The target was a bacterial CSD domain-containing protein.

Target sequence: MSRHQGKVRWFNEIKGYGFIEDQNGGDVFVHASQIIIHGYKKLSQGETVYFDLKEGAKGPVAFNVDQIPENSALVENILFQSTQSSIA

Starting nanobody, numbered sequentially along the chain: QVQLVESGGGVVQPGRSLRLSCAASGSTFNIYATGWYRQAPGKQRELVASINLIIDLINYADSVKGRFTISRDNSKNTMYLQMNSLKPEDTAVYYCYADAPPNPNDRGSPPATYWGQGTQVTVSS

Computed backbone of the complex, before any changes:
Amino acid sequence: MSRHQGKVRWFNEIKGYGFIEDQNGGDVFVHASQIIIHGYKKLSQGETVYFDLKEGAKGPVAFNVDQIPENSALVENILFQSTQSSIA
Amino acid sequence: QVQLVESGGGVVQPGRSLRLSCAASGSTFNIYATGWYRQAPGKQRELVASINLIIDLINYADSVKGRFTISRDNSKNTMYLQMNSLKPEDTAVYYCYADAPPNPNDRGSPPATYWGQGTQVTVSS
């Protein structure tokens, strides 16, 4: 539904996990499998990211983590809609 | 703050099995991830298997997939590596590790990695 925004506290590229500081406070766990940024599955300290938040057994967990407010599929939809509008 | 002791190494013939154990003590409540590395003579230490304890995710090195199984017994604070179909290439010192914050209240910093002393596994005819 609504995306959370946060800053990467740390991320270990070799081990594939780290923590994000949510904009509203609190540490949110992130695993490399949830990073949808094209290229390497990694994050850099201090990087602003956007994500879905779900509560896990050991605290909040980030899903669908991206550097851009919207993913590639959403960007393609915007372009498609723009093309349709031009025809009309 | 985390102490790890490996056991179960030995000398076996190719095709045989071994089960390694890693007993953890100390501040074990805060462990984020645990697993096994190995180091063969003249080579760099390499990841074999890991468990992320926050999301219960297991990962294996490609060279051991289908042959090795990592597991835990939480009641004993003990992790295991079941090594089946052993090959000469698996010969190495096996180290268990744990990632945990140096201070339980210091989640803003990268965790420290704690290592066991290692246990020798030798696969030869």

All structures and effects on binding described here were computed, not measured.

## Step 1: Position 110

Pro110Glu, in the binder's CDR3, raised computed binding and became the baseline. Glutamate lay against target Trp10 just as proline had, so the contacts did not explain the gain.

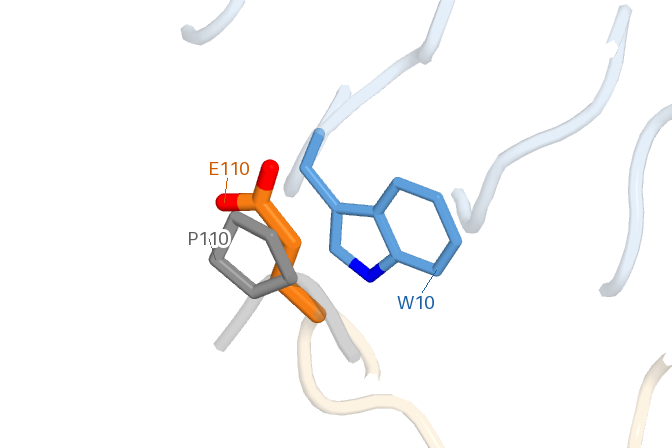
Pro110Glu beside target Trp10, with the old side chain gray, the new one orange and the target blue. The close-ups each come from a single predicted structure, whose polar contacts are dashed; only those that persist from model to model count as bonds in the text.

## Step 2: Positions 33 and 107

Ala33Val with Arg107Tyr was predicted to bind better, and both were kept. In CDR1, valine preserved the contact with target Tyr17. In CDR3, arginine had only grazed target Phe19, whereas tyrosine packed against it and hydrogen-bonded to the target's Lys58 backbone. A ring plausibly suited that aromatic surface, though neither edit was tested alone.

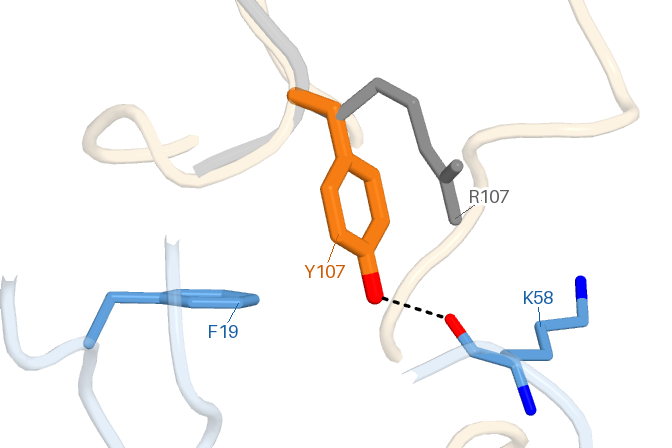
Arg107Tyr with target Phe19 and Lys58.

## Step 3: Positions 53, 57 and 111

Leu53Ile, Leu57Ile and Pro111Arg together sent computed binding sharply down and were discarded. The original residues had brushed target Lys58 and rested on His31 and Trp10, respectively. Losing proline's rigid ring beside the tryptophan may have hurt, but no reliable complex emerged to show it.

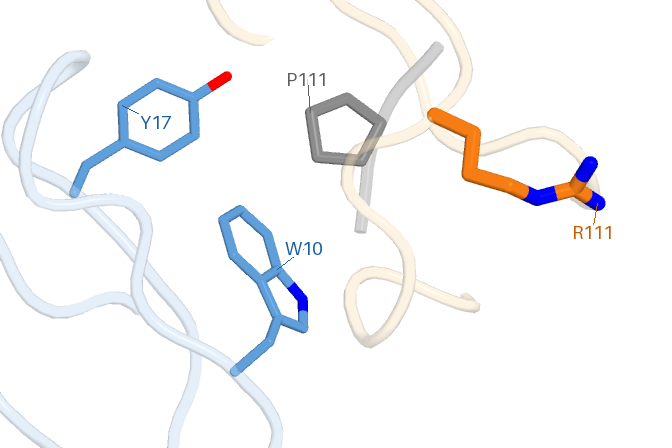
Pro111Arg laid onto the baseline pose, near target Trp10 and Tyr17.

## Step 4: Positions 52 and 54

Asn52Phe and Ile54Tyr, in CDR2, left computed binding about level, so the baseline stood. Phenylalanine packed against target Tyr17, Phe29 and His31, which asparagine had scarcely reached. Tyrosine kept isoleucine's contacts with target Phe19 and Phe29, added Lys58, Gly59 and Val61, and made a main-chain hydrogen bond with Ala57. Broader contact alone was evidently insufficient.

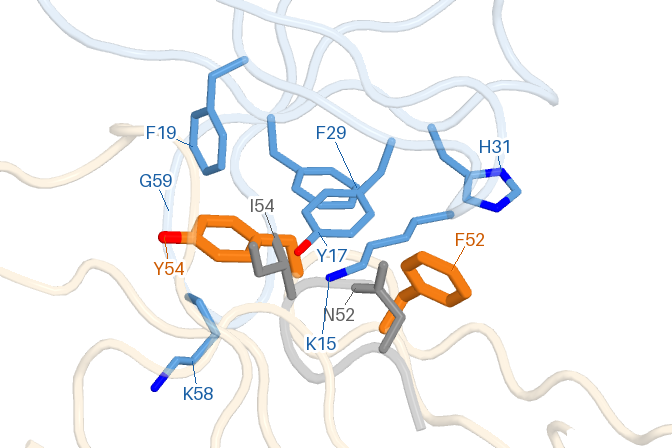
Ile54Tyr and Asn52Phe among target Tyr17, Phe19, Phe29, His31 and Lys58.

## Step 5: Positions 32 and 52

Tyr32Asn with Asn52Phe was disfavored by the calculation and dropped. Binder Phe52 packed as in step 4, but position 32 gave up its packing on target Tyr17 and Phe19, and binder Ile54 also lost Phe19. Leaving that ring less covered may have been the cost.

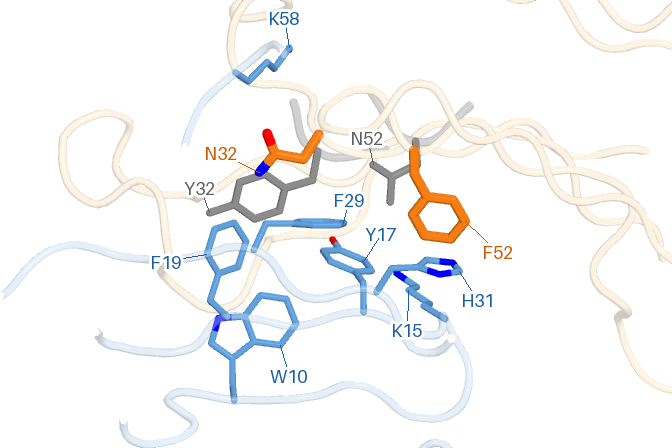
Asn52Phe and Tyr32Asn near target Tyr17, Phe19, Phe29 and His31.

## Step 6: Position 57

Leu57Lys made little difference to predicted binding and was not retained. Leucine had leaned on target His31, while lysine found no lasting partner, suggesting that this contact was dispensable.

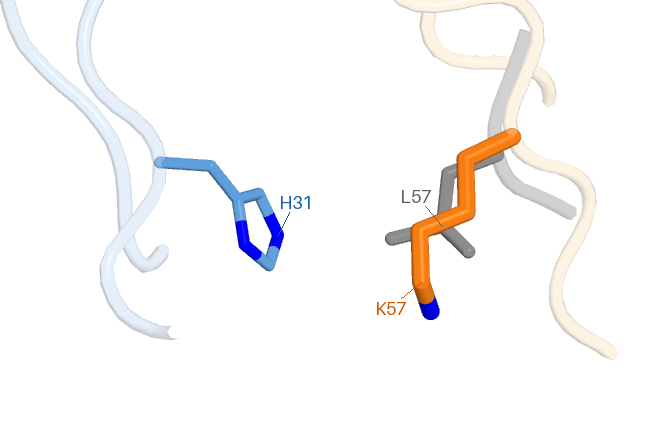
Leu57Lys beside target His31.

## Step 7: Positions 54 and 108

With Ile54Trp and Gly108Arg, computed binding held roughly steady, and neither was adopted. Tryptophan extended the packing to target Lys58 and Gly59. Arginine kept the backbone hydrogen bond to target Trp10 and reached Phe19 and Asp27. Binder Tyr107, however, lost its hold on target Phe19 and Lys58, perhaps cancelling the gains.

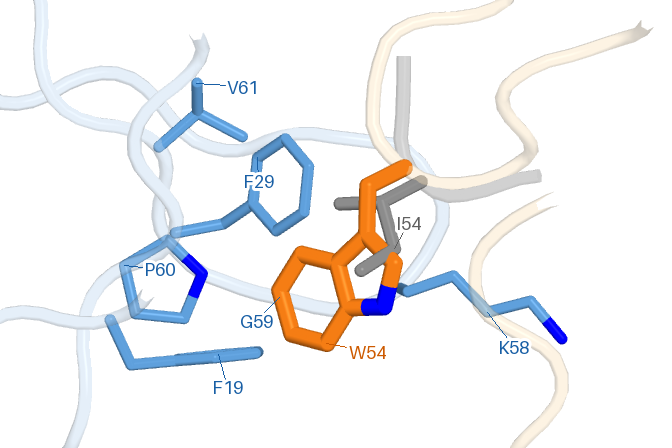
Ile54Trp with target Phe19, Phe29, Lys58 and Gly59.

## Step 8: Positions 52 and 55

Asn52Tyr plus Ile55Phe was predicted to bind far worse and was set aside. Tyrosine packed against target Tyr17, Phe29 and His31 and hydrogen-bonded to the Lys15 backbone. Phenylalanine retained target Phe29, His31 and Val61, adding Gln34 and Phe63. These richer contacts did not account for the fall.

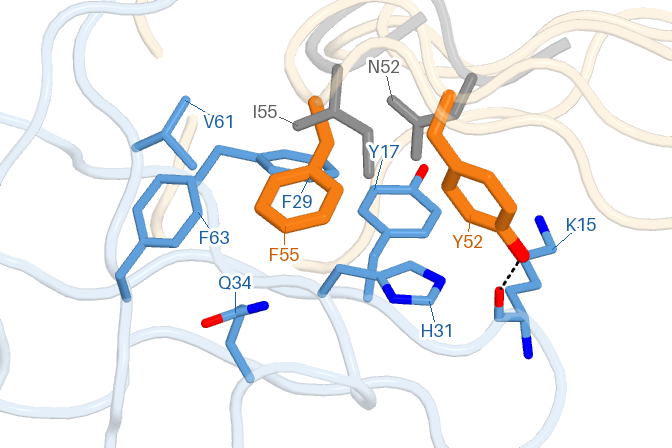
Ile55Phe and Asn52Tyr among target Tyr17, Phe29, His31, Gln34 and Phe63.

## Step 9: Positions 30, 54 and 57

Asn30Ser, Ile54Tyr and Leu57Lys were strongly disfavored by the calculation, leaving the baseline unchanged. The variant could not be placed with confidence. Binder Asn30 had lacked a stable contact, and the other edits had been tolerated in steps 4 and 6, so the cause remained unclear.

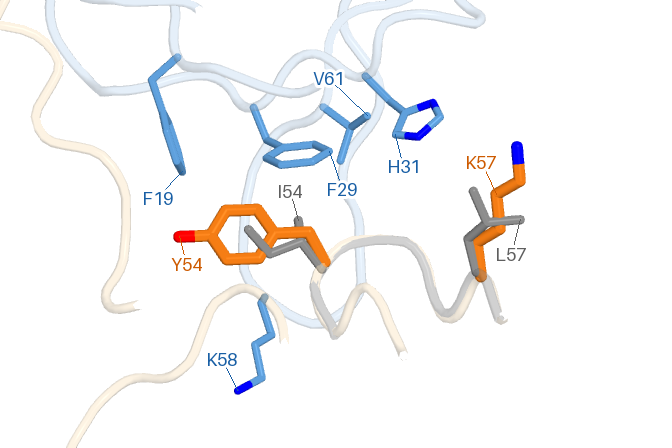
Ile54Tyr and Leu57Lys overlaid on the baseline pose, near target Phe19, Phe29 and His31.

## Step 10: Positions 107 and 113

After Tyr107Asp and Thr113His, computed binding fell steeply, and both were rejected. The bound arrangement was uncertain. In the baseline, Tyr107 had covered target Phe19 and Thr113 had hydrogen-bonded to target Lys15. A small, charged aspartate would be a poor partner for phenylalanine, but either edit could have been responsible.

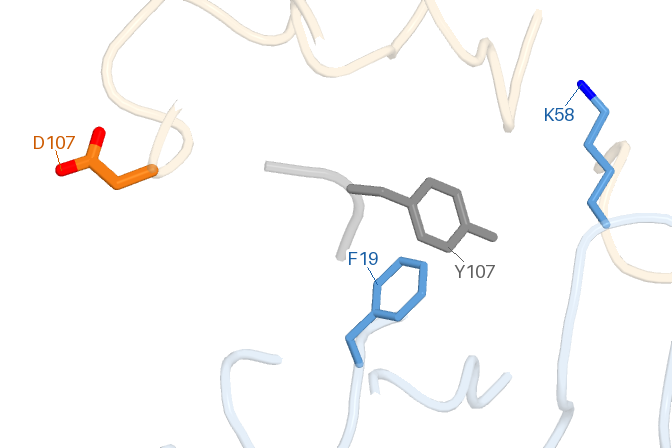
Tyr107Asp placed on the baseline pose, with target Phe19 and Lys58.

## Step 11: Positions 32, 52 and 54

Combining Tyr32Asn, Asn52Phe and Ile54Tyr brought computed binding up and gave a new baseline. Asparagine packed against target Tyr17 and hydrogen-bonded to it, while phenylalanine met Tyr17 and His31. Tyrosine again spanned target Phe19, Phe29, Lys58, Gly59 and Val61, with the main-chain bond to Ala57.

Context mattered: this was the neutral step 4 plus Tyr32Asn, or the disfavored step 5 plus Ile54Tyr. Binder Tyr54 may have covered target Phe19 well enough to make a smaller, polar residue useful at position 32.

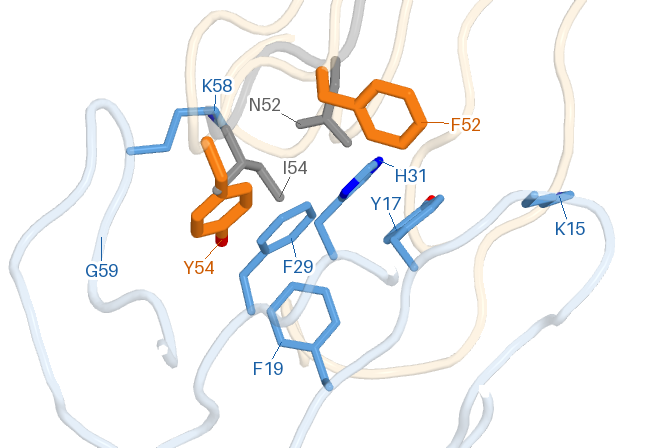
Ile54Tyr and Asn52Phe with target Tyr17, Phe19, Phe29, His31 and Gly59.

## Step 12: Positions 29 and 54

The binder edits Phe29Tyr and Tyr54Lys were predicted to bind much worse and went no further. Position 29 lost its backbone hydrogen bond to target Lys58. The new lysine bonded to that residue's backbone but packed only against target Phe29, probably a poor exchange for tyrosine's broad face, although the edits were not separated.

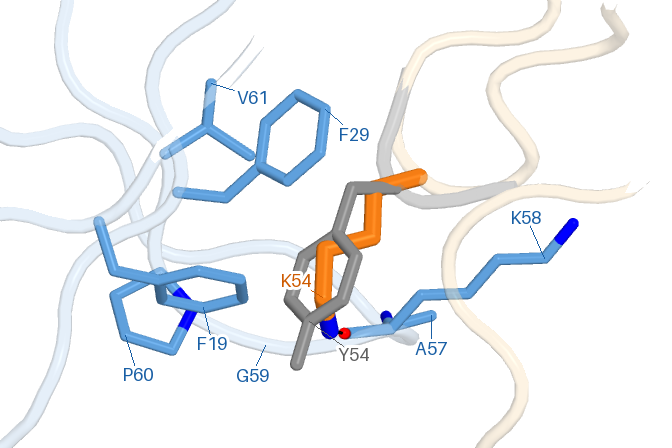
Tyr54Lys beside target Phe19, Phe29 and Ala57 through Val61.

## Step 13: Positions 28 and 103

Thr28Val and Asn103Asp were essentially neutral in the calculation and were not carried forward. Neither position engaged the target consistently before or after, which fitted the result.

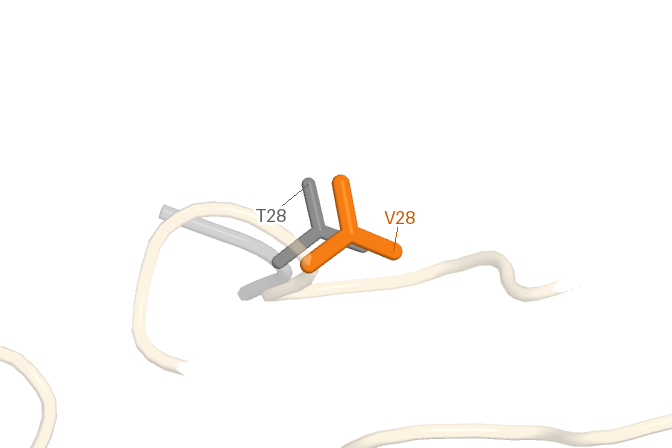
Thr28Val, with no target residue near enough to draw.

## Step 14: Positions 52, 54 and 110

Phe52Asn, Tyr54Gly and Glu110Pro cut computed binding severely, and the baseline stayed. No trustworthy pose was obtained. The edits removed the CDR2 rings covering target Tyr17, Phe19, Phe29 and His31 and undid step 1 beside Trp10, all plausible contributors.

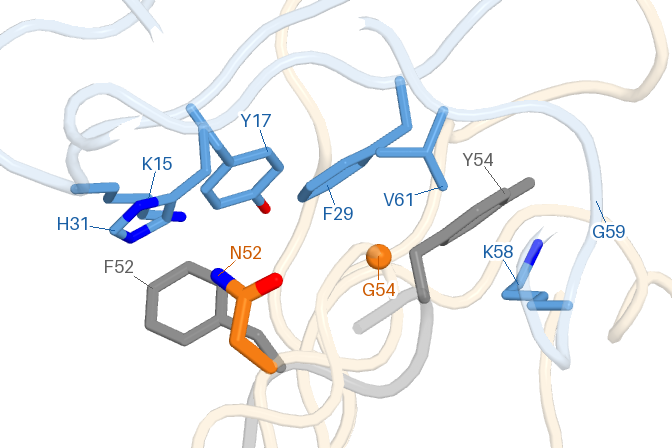
Tyr54Gly and Phe52Asn superimposed on the baseline pose, near target Tyr17, Phe29 and His31.

## Step 15: Positions 53, 54 and 99

Leu53Asp, Tyr54Asn and Asp99Gly were heavily disfavored by the calculation and discarded. Aspartate still touched target Lys58, but asparagine lost target Phe19, and glycine abolished the salt bridge to target Lys15. The binder also shifted, separating its Asn32 from target Tyr17 and its Asp106 from target Arg9, so the penalty may have been spread across the interface.

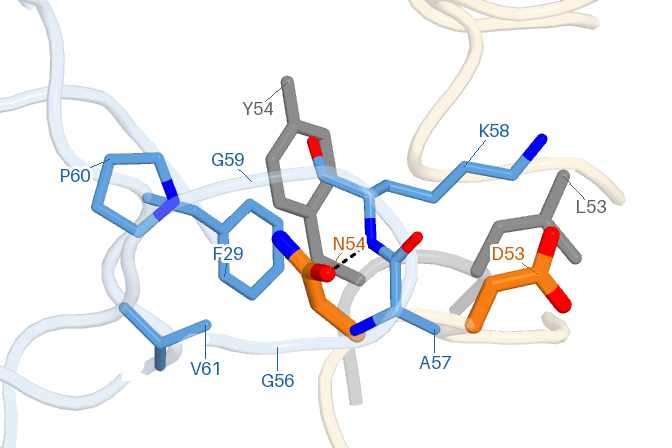
Tyr54Asn and Leu53Asp with target Phe29 and Gly56 through Val61.

## Step 16: Position 109

Ser109Val lowered computed binding and was not kept. Its backbone hydrogen bond to target Trp10 survived, but binder Asp106 lost its salt bridge to target Arg9, and binder Tyr107 its bond to the target's Asp27 backbone. The branched valine may have reshaped this stretch of CDR3.

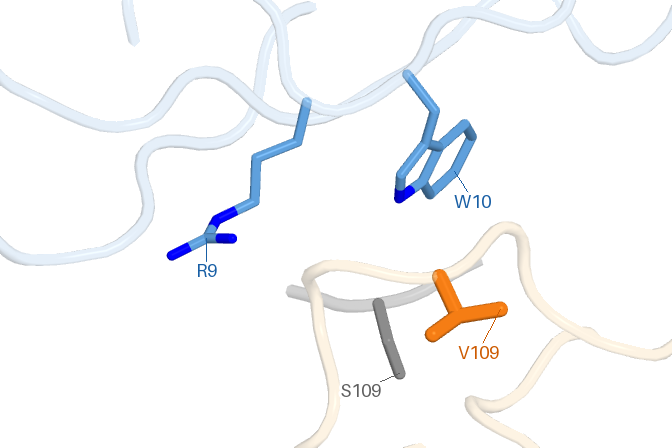
Ser109Val beside target Arg9 and Trp10.

## What the predictions favor

The best design came from step 11 and was predicted to bind far better than the start, with a confidently modelled interface. It carried Tyr32Asn, Ala33Val, Asn52Phe, Ile54Tyr, Arg107Tyr and Pro110Glu.

Final sequence: QVQLVESGGGVVQPGRSLRLSCAASGSTFNINVTGWYRQAPGKQRELVASIFLYIDLINYADSVKGRFTISRDNSKNTMYLQMNSLKPEDTAVYYCYADAPPNPNDYGSEPATYWGQGTQVTVSS

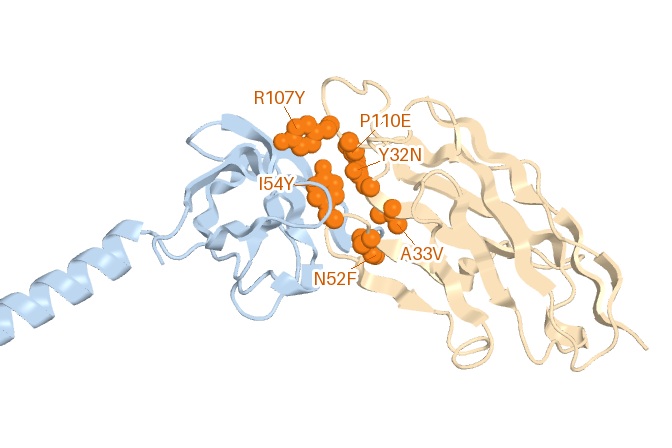
The final complex, with the target pale blue, the binder pale orange and the changed side chains as orange spheres.

The predictions favored covering the target's aromatic strands, particularly Tyr17, Phe19, Phe29 and His31. On the binder, that meant rings at 52 and 54 combined with a small hydrogen-bonding asparagine at 32, aliphatic side chains at 33 and 55, and tyrosine at 107. Beside target Trp10, they preferred serine to valine at binder position 109 and glutamate to proline at 110. The favored design also paired binder Asp99 and Thr113 with target Lys15, and binder Asp106 with target Arg9.

The calculations argued against replacing binder Tyr54 with lysine, glycine or asparagine, Tyr107 with aspartate, or Pro111 with arginine, although each was tested only alongside other edits. Nor did they reward bulk for its own sake: larger CDR2 rings widened the contact repeatedly, yet raised computed binding only when Phe52 and Tyr54 came with Asn32.